# Side-chain swaps in a minibinder against a bacterial cupin

The target is a bacterial cupin type-2 domain-containing protein.

Target sequence: MDVETALNMISVVDLSEGKRTDLPDGSWVCELVSGPLNGAECTTMGFSTWRPGASTRQMVHETEEMAFIVSGEGKLSVGDKFVSYKAGQGVLIPAGVPHGVVNDSDQDMTMVYIFSHPEYPPTKAAGES

Starting binder sequence: NEEEEAEEKEAKLLKKMDPKQIKIYFLLTGTFPKSAEELARKAGISEEQAAVLLKELRQMQQQ

Structure prediction before any mutation:
């Protein structure tokens, strides 16, 4: 592969150009790298912002998820348990692990999220009460 | 009233989304529409497309 071809295959995406999904509480997720967006073969990468008080449904992905916490702090909800994380930390969520995002702090929590899948992975809702 | 305002806000968000984003939205929020007609109205899509999406969402809730 020559350099000119390689350069044309590289993708650099500004956060404002990503595929953003807004949630009712003002939280949002934004896809930046994926198969559909820019031809990624194996992975998805995005950025998310979780407002104070945010709490998602717990979900189960068929593939691994990873995250790097960019700012703030929060928790994974895993069944009836919680795993805390904060800025500067990497997070591994193995395939098959039920998890949700919780921001019980008073400031936004932001992260880079990664799926080992070229788009949003096959996912099921986890039951909880 | 507050229910109408919340429904209008949700509809404004959903109408900007493609089918994959709509699925992500409902997976994260956990409050699925009760009918294809409701989903079609809120998201501004055909009832036929809403029925397909709603079926997929309901399957994601099942074990």
């Amino acid at each position: 592969m020559d350099v000119e071809t390689a350069l044309n295959m590289i993708s650099v995406v500004d956060l404002s150009e990503g595929k953003r999904t807004d949630l009712p509480d003002g939280s949002w997720v934004c896809e930046l790298v994926s198969g559909p967006l820019n031809g990624a073969e194996c992975t998805t990468m995005g950025f998310s912002t979780w407002r104070p008080g945010a709490s998602t449904r717990q979900m189960v992905h068929e593939t691994e998820e990873m995250a790097f916490i960019v700012s703030g702090e929060g928790k994974l909800s895993v069944g009836d348990k919680f795993v805390s994380y904060k800025a500067g930390q990497g997070v591994l969520i193995p395939a098959g692990v039920p998890h949700g995002v919780v921001n019980d702090s008073d400031q936004d929590m932001t992260m880079v999220y990664i799926f080992s899948h070229p788009e949003y992975p096959p996912t099921k809702a986890a039951g909880e009460s | 009233n507050e229910e109408e305002e919340a429904e209008e806000k949700e509809a404004k968000l959903l109408k900007k989304m493609d089918p994959k984003q709509i699925k992500i939205y409902f997976l994260l929020t956990g409050t699925f529409p009760k009918s294809a007609e409701e989903l079609a109205r809120k998201a501004g899509i055909s009832e036929e497309q809403a029925a397909v999406l709603l079926k997929e969402l309901r399957q994601m809730q099942q074990q």

All structures and binding outcomes here are computational predictions, and none comes from an experiment.

## 1. L28A

The swap L28A was predicted to diminish binding greatly relative to the parent sequence (the best design so far, here the starting binder). L28, in the binder's second helix, had nestled among the target's L23, W50, T56 and M59, with a backbone-to-backbone hydrogen bond to target R57.

The mutant had no reliable pose, so its contacts could not be read. Alanine's single methyl group probably left this largely hydrophobic pocket unfilled, and leucine was kept.

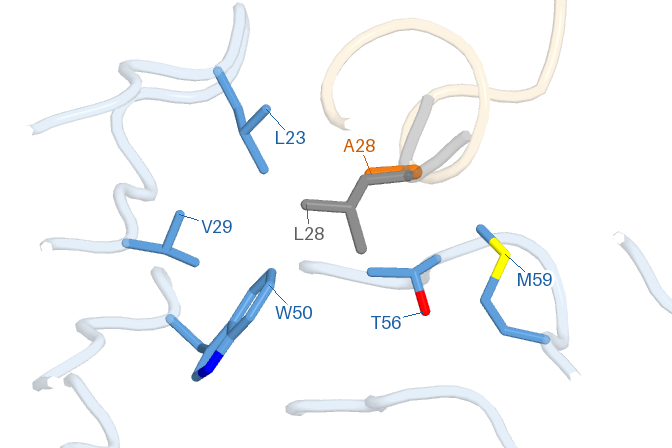
L28A is shown with target L23, V29, W50, T56 and M59, with the old side chain in gray, the new one in orange and target residues in blue. Only one of the repeated predictions is pictured each time, with dashes for its possible hydrogen bonds; the text follows the consensus of the predictions, so the two can differ.

## 2. L13K

L13K brought a large predicted loss and was dropped. In the binder's first helix, L13 had rested against target D22 and L23. Lysine traded that packing for a hydrogen bond to the backbone of target L23.

Elsewhere, binder K9 lost both its hydrogen bond and its packing with target P24, and binder L28 lost touch with target W50. One new polar bond seems to have been poor compensation for a snug nonpolar contact.

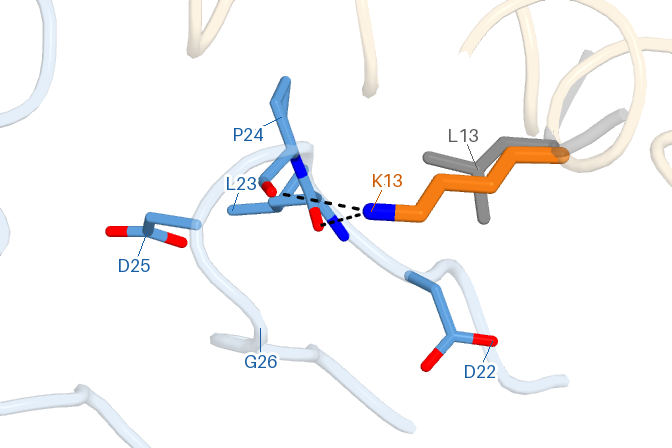
L13K is shown with target D22, L23, P24, D25 and G26.

## 3. Q21L

With Q21L, the design was far less likely to bind, by the model. Q21, in the binder's second helix, had lain against target K19 and formed hydrogen bonds with target T21 and the backbone of target R20.

No trustworthy pose emerged for the mutant. Leucine's side chain can neither donate nor accept hydrogen bonds, so it presumably could not replace the amide along this target strand. Glutamine stayed.

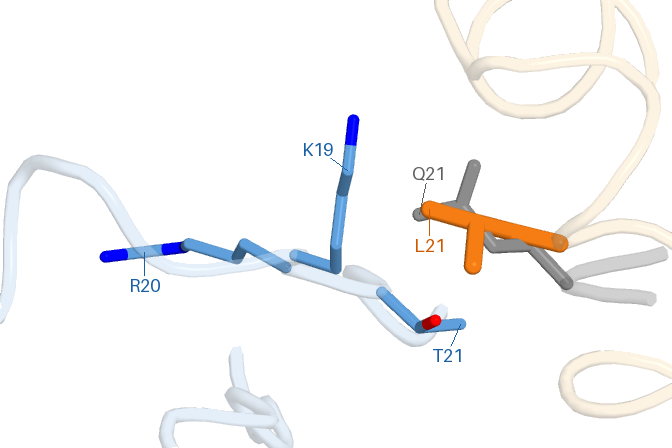
Q21L is shown with target K19, R20 and T21.

## 4. M17Y and Q62Y

Together, M17Y and Q62Y made a poorer predicted binder. M17, in the loop after the binder's first helix, had leaned on target T21. Tyrosine kept that contact and added a hydrogen bond to the backbone of target D22. Near the binder's C-terminus, Q62 had no lasting contact, and Y62 only grazed target K124.

Binder L27 also gained packing against target Y120, and binder Q59 a backbone hydrogen bond to target K124. These additions did not explain the loss, which could not be assigned to either swap. Neither was kept.

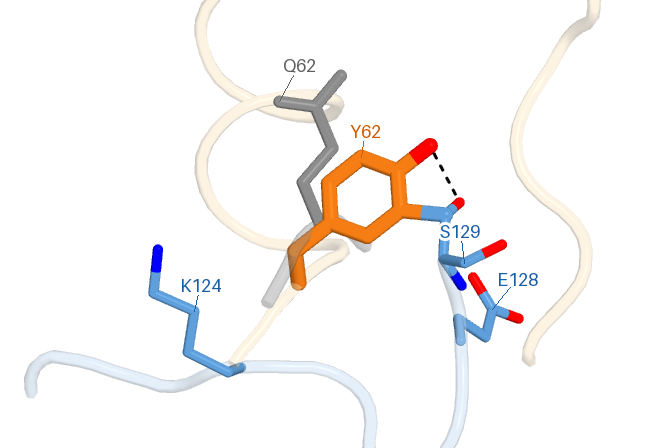
Q62Y is shown with target K124, E128 and S129.

## 5. Q62E

Q62E left predicted binding essentially unchanged. Where the binder's glutamine had no stable partner, glutamate brushed target K124. The charges are complementary, but no salt bridge appeared, perhaps because a chain end is mobile and exposed to water. The parent sequence was retained.

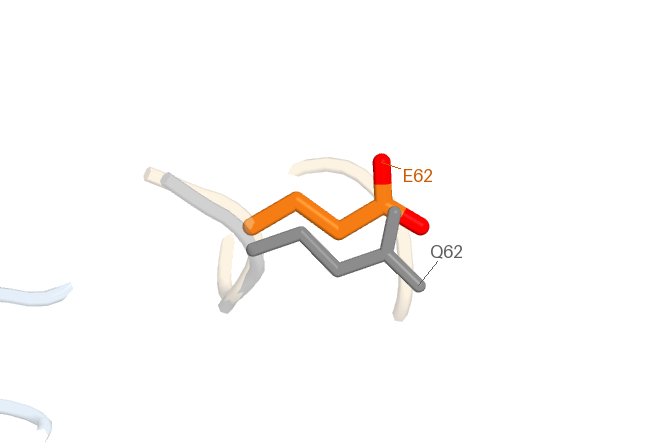
Q62E is shown alone, with no target residue near enough to draw.

## 6. L13M

The model predicted a loss for L13M, so leucine remained. Methionine preserved the contacts with target D22 and L23 and extended to target P24, while binder L27 picked up target Y120.

However, binder K9 again lost its hydrogen bond and packing with target P24. The longer side chain may have encroached on the space K9 used. Reaching an extra target residue need not help when a neighbour gives up its own hold.

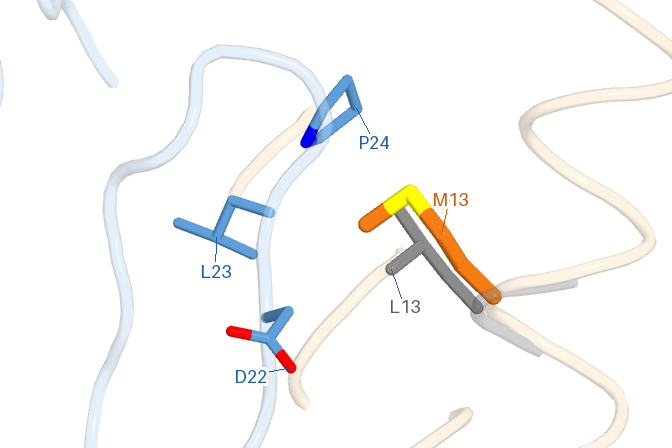
L13M is shown with target D22, L23 and P24.

## 7. M17R and M60D

The pair M17R and M60D was predicted to diminish binding sharply and was discarded. Binder R17 gave up methionine's contact with target T21 and only skimmed target R20. In the binder's fourth helix, M60 had shared a backbone hydrogen bond with target A125, whereas D60 had just faint contact with target T123 and K124.

Binder Q21 also lost its hydrogen bond to target T21, although binder L28 gained target V29. Each swap put a charge in place of a nonpolar side chain, and either could have been responsible.

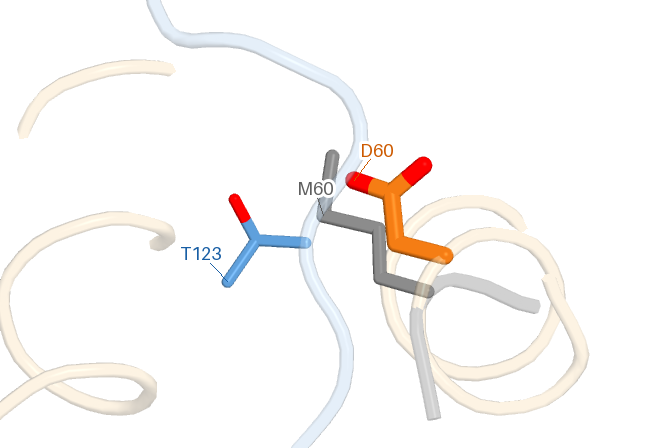
M60D is shown with target T123, with the old binder superimposed on the new pose.

## 8. L13I and L28F

Combining L13I with L28F gave a much poorer predicted binder, and neither swap was adopted. Isoleucine, which branches closer to the backbone than leucine, made only glancing contact with target D22 and L23. Binder K9 also stopped packing against target P24.

Binder F28 kept leucine's pocket partners and added target V29, but the backbone hydrogen bond with target R57 disappeared. The ring may have been too bulky to let the backbones meet, though its effect was not separated from that of L13I.

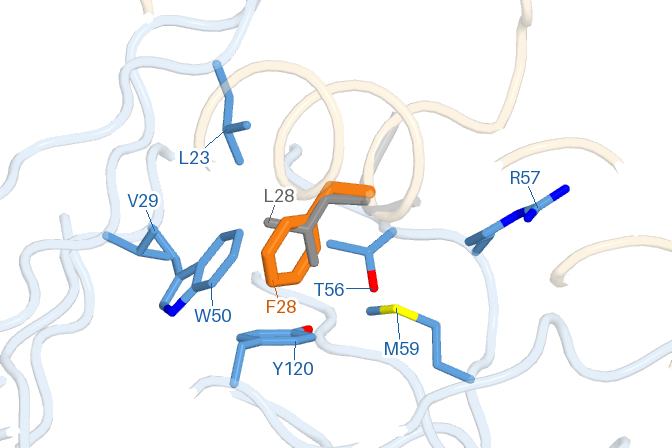
L28F is shown with target L23, V29, W50, T56, R57, M59 and Y120.

## 9. K9R and I24V

K9R with I24V produced a predicted loss, leaving the parent sequence in place. K9, in the binder's first helix, had lain against target P24 and hydrogen-bonded to its backbone. Arginine carried the same charge but found no steady contact.

In the binder's second helix, V24 still met target Y120, as isoleucine had, with one carbon fewer. The lost hold on target P24 was the more visible change, but the smaller valine could also have contributed.

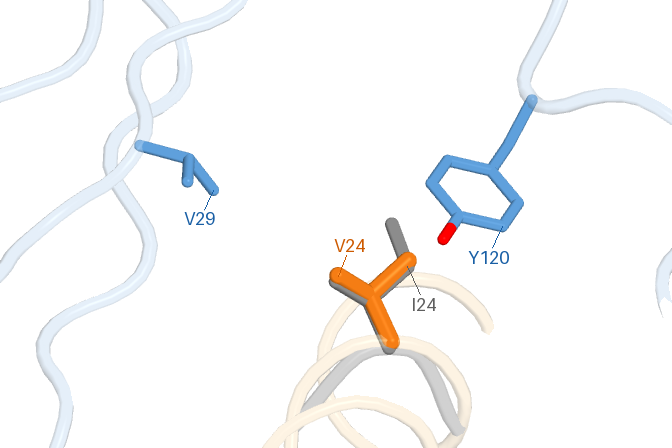
I24V is shown with target V29 and Y120.

## 10. M17N

On its own, M17N made the design much less likely to bind, by the model. Asparagine left target T21 and only brushed target R20, and binder Q21 lost its hydrogen bond to target T21. New contacts, from the backbone of binder L27 to target R57 and from binder L28 to target V29, did not make up for this.

The same losses at target T21 had appeared in the mutant carrying M17R. Methionine, which was kept, may both cover that threonine and help hold Q21 in position.

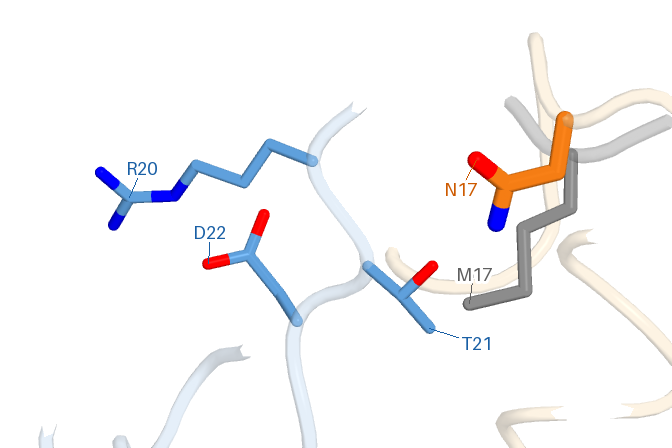
M17N is shown with target R20, T21 and D22.

## 11. L27M and G30E

L27M and G30E together were predicted to boost binding, and this mutant became the parent sequence. L27, in the binder's second helix, had only grazed target R57, M59, Y120 and T123. Methionine settled against target M59, K124 and A125, and its backbone hydrogen-bonded to target R57.

In the following binder loop, E30 lay against target R57, replacing glycine's backbone hydrogen bond to it. The backbones of binder F26 and T31 also gained hydrogen bonds to that arginine. Methionine's reach and glutamate's negative charge beside an arginine could both have helped, although no salt bridge was seen.

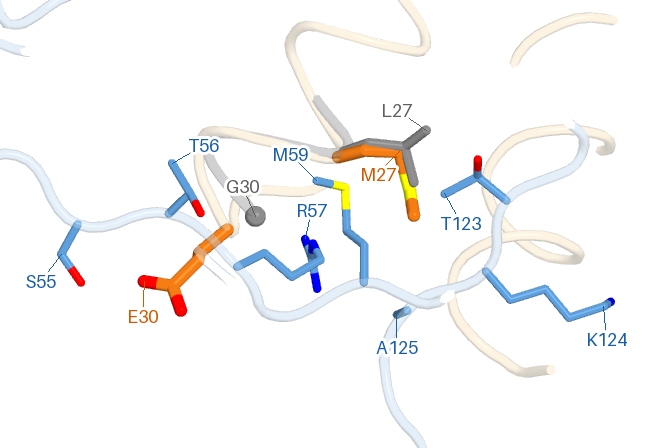
L27M and G30E are shown with target S55, T56, R57, M59, T123, K124 and A125.

## 12. M27L

Reverting one of those swaps, M27L, was predicted to diminish binding. Leucine kept the backbone hydrogen bond to target R57, but it sat against target Y120 and T123 instead of M59, K124 and A125.

Because binder E30 was still present, this mutant isolated a contribution from methionine. Its flexible, unbranched side chain apparently reached a surface that leucine could not fit as well. M27 was carried forward.

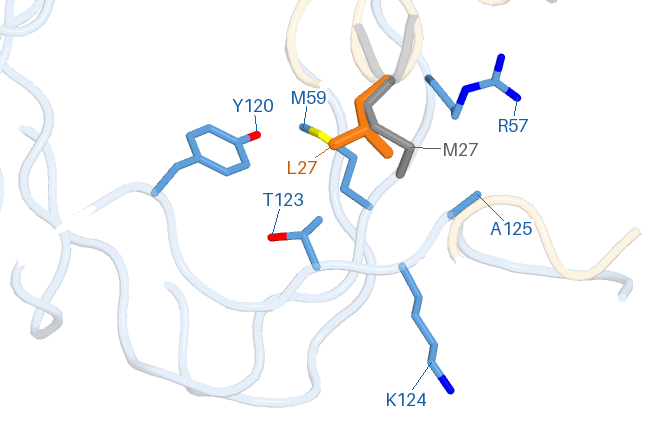
M27L is shown with target R57, M59, Y120, T123, K124 and A125.

## 13. L13Q and L28F

A large predicted loss followed L13Q and L28F, and both were set aside. In the current parent sequence, L13 rested on target D22, L23 and P24, which the polar glutamine hardly contacted. Binder K9 lost its hold on target P24 as well.

Binder F28 occupied the pocket but again lacked the backbone hydrogen bond with target R57. Binder M27 also lost its bond to that arginine, while gaining target Y120 and T123. Since L28F appeared only alongside swaps at position 13, its own cost remained uncertain.

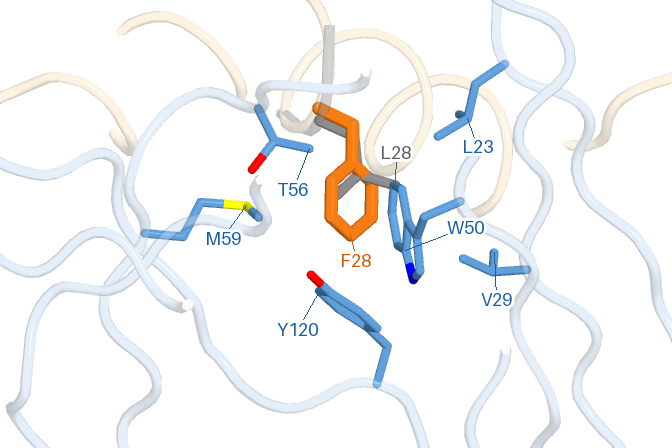
L28F is shown with target L23, V29, W50, T56, M59 and Y120.

## 14. M27Q and Q63H

The mutant carrying M27Q and Q63H was a poorer predicted binder and was not kept. Binder Q27 hydrogen-bonded to target Y120 and lay against it and T123, giving up methionine's packing and the backbone bond to target R57. At the binder's last position, histidine met target K124, where glutamine had met G127 and E128.

The move toward target Y120 and T123 resembled that of M27L. This suggested that methionine's placement mattered, though Q63H may have shared in the loss.

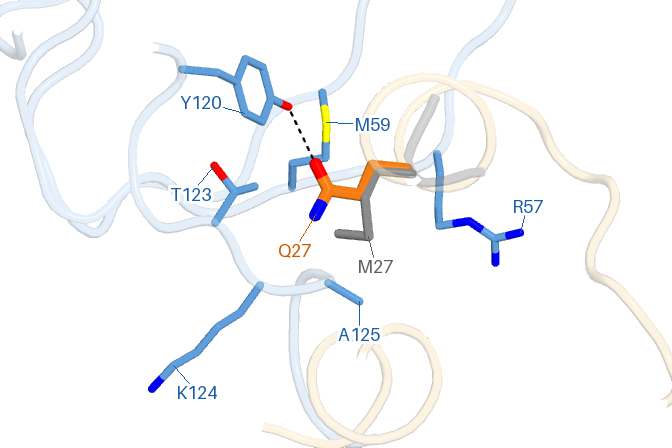
M27Q is shown with target R57, M59, Y120, T123, K124 and A125.

## 15. M17Y and Q61E

By the model, M17Y with Q61E was far less likely to bind, so the parent sequence stood. Binder Y17 kept the contact with target T21 and added hydrogen bonds to both the backbone and side chain of target D22. Q61, in the binder's fourth helix, had rested against target R57, but glutamate merely brushed target A125.

A second acid near binder E30 might have been unfavorable, despite the nearby arginine. Tyrosine at 17 had also been part of an earlier predicted loss, however, so neither swap could be singled out.

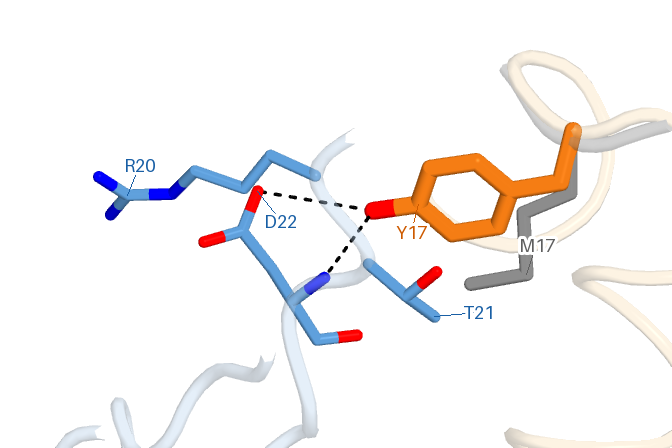
M17Y is shown with target R20, T21 and D22.

## 16. L28W and Q62H

L28W and Q62H were predicted to diminish binding severely, and neither was carried forward. Binder W28 kept the backbone hydrogen bond with target R57 and the contact with L23, but it exchanged target W50, T56 and M59 for T21 and V29. Binder T31 lost its bond to target R57.

Binder position 62 only traded a faint contact with target E128 for one with K124. The likelier cause was therefore an indole ring too large for leucine's pocket, although the swaps were not separated.

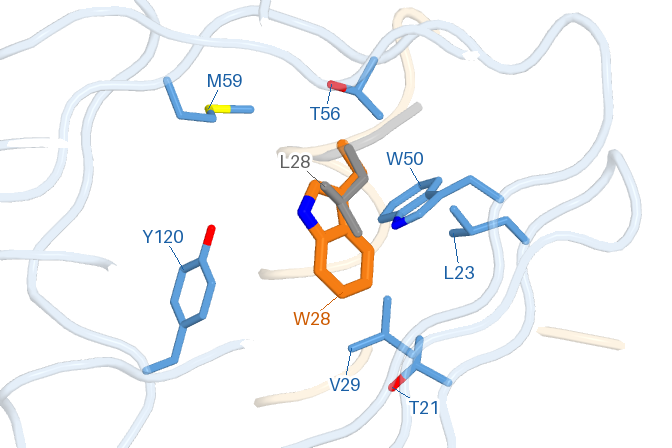
L28W is shown with target T21, L23, V29, W50, T56, M59 and Y120.

## 17. F26M

F26M led to a predicted loss, and phenylalanine stayed. This position in the binder's second helix engaged the target only through a backbone hydrogen bond to R57, which methionine preserved. Binder T31 did lose its own bond to that arginine.

The contacts offered little further explanation. The aromatic ring may have supported the binder's fold around the end of the helix.

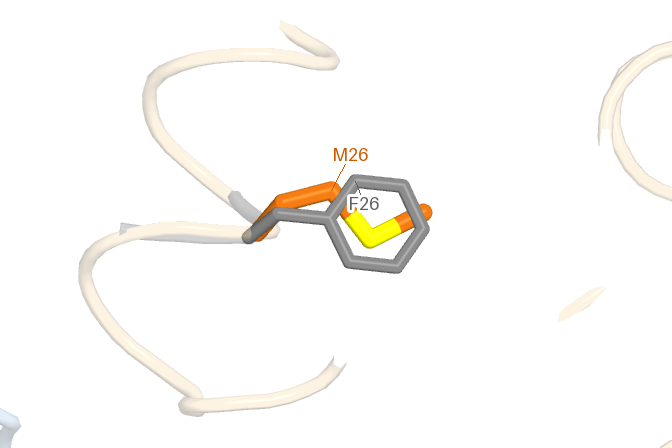
F26M is shown alone, as no target residue lies close enough to draw.

## 18. Q63I

Q63I gave a predicted gain and entered the parent sequence. The binder's terminal glutamine had lain against target G127 and E128, whereas isoleucine had no persistent target contact. Binder Q62 gained a hydrogen bond to the backbone of target A125, and binder T31 lost its bond to target R57.

The benefit was probably indirect, perhaps from a repositioned tail. The T31 bond had now vanished in both a predicted gain and predicted losses, making it a weak explanation for F26M.

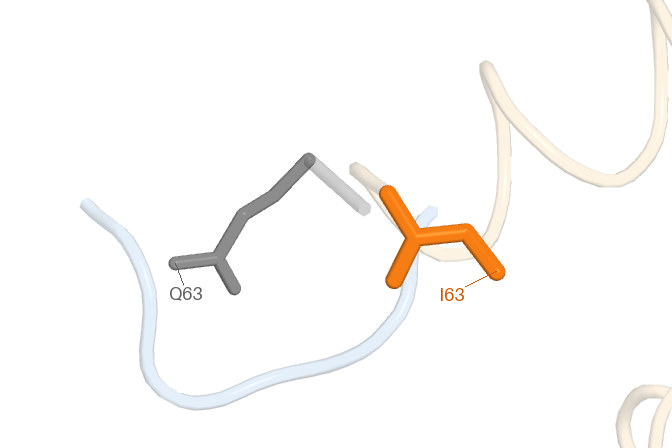
Q63I is shown with the old binder superimposed on the new pose and no target residue near enough to draw.

## 19. M27L and T29G

M27L paired with T29G made a far poorer predicted binder, and the parent sequence was kept. Binder M27 had contacted target R57, M59, K124 and A125, but leucine only grazed R57, M59 and Y120 and lost the backbone bond to R57. Binder G29, at the end of the second helix, exchanged threonine's contact with target P24 for a backbone hydrogen bond to target R57.

Binder E30 lost its packing against target R57, and binder Q61 lost a hydrogen bond it had been making to it. Binder L13 also slipped off target D22. M27L alone had cost less in an earlier parent sequence, so glycine may have added to the damage by loosening the helix end.

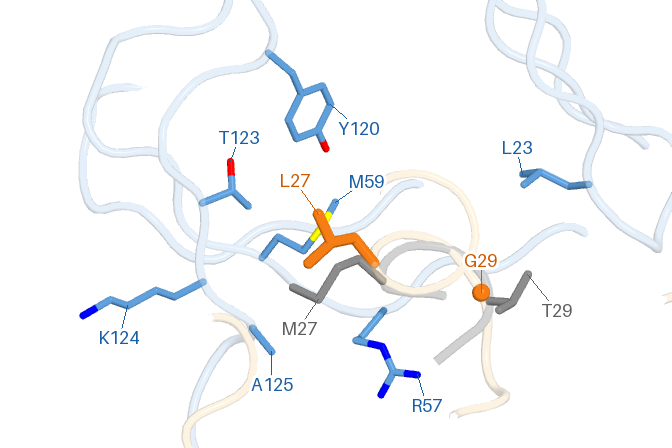
M27L and T29G are shown with target L23, R57, M59, Y120, T123, K124 and A125.

## What this target wants from a binder

The best design carried L27M, G30E and Q63I. It was a better predicted binder than the starting sequence, and its interface was modelled with confidence.

Final binder sequence: NEEEEAEEKEAKLLKKMDPKQIKIYFMLTETFPKSAEELARKAGISEEQAAVLLKELRQMQQI

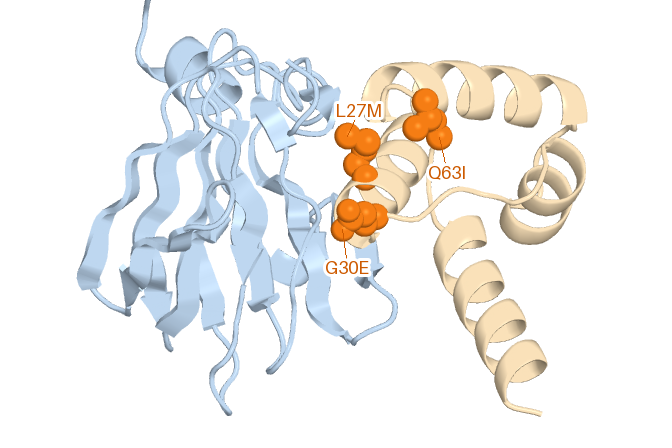
The final complex is shown with the target in pale blue, the binder in pale orange and the side chains that differ from the start as orange spheres.

The predictions favored a well-fitted hydrophobic centre: leucine at binder position 28 against target L23, W50 and T56, and methionine at 27 against target M59, K124 and A125. They also favored surrounding target R57 with backbone hydrogen bonds from binder positions 26 to 28, together with the side chains of binder E30 and Q61.

Along target K19 to P24, the model preferred lysine at binder position 9, leucine at 13, methionine at 17 and a hydrogen-bonding glutamine at 21. Binder D18 and K20 formed salt bridges with target K19 and E119, and binder Y25 covered target L23 and P24, but none of these three was varied. Binder I24 and T29 supplied further packing, and the preferred designs kept F26 and ended in I63, with M60 and Q62 bonded to the backbone of target A125.

The predictions argued against shrinking position 28, placing polar or charged residues at 13 or 17, and removing the amide at 21. Aromatic rings at 28, glycine at 29 and acids at 60 or 61 also appeared in large predicted losses, though only alongside other swaps. Extra contacts seldom helped when they displaced the ones already in place.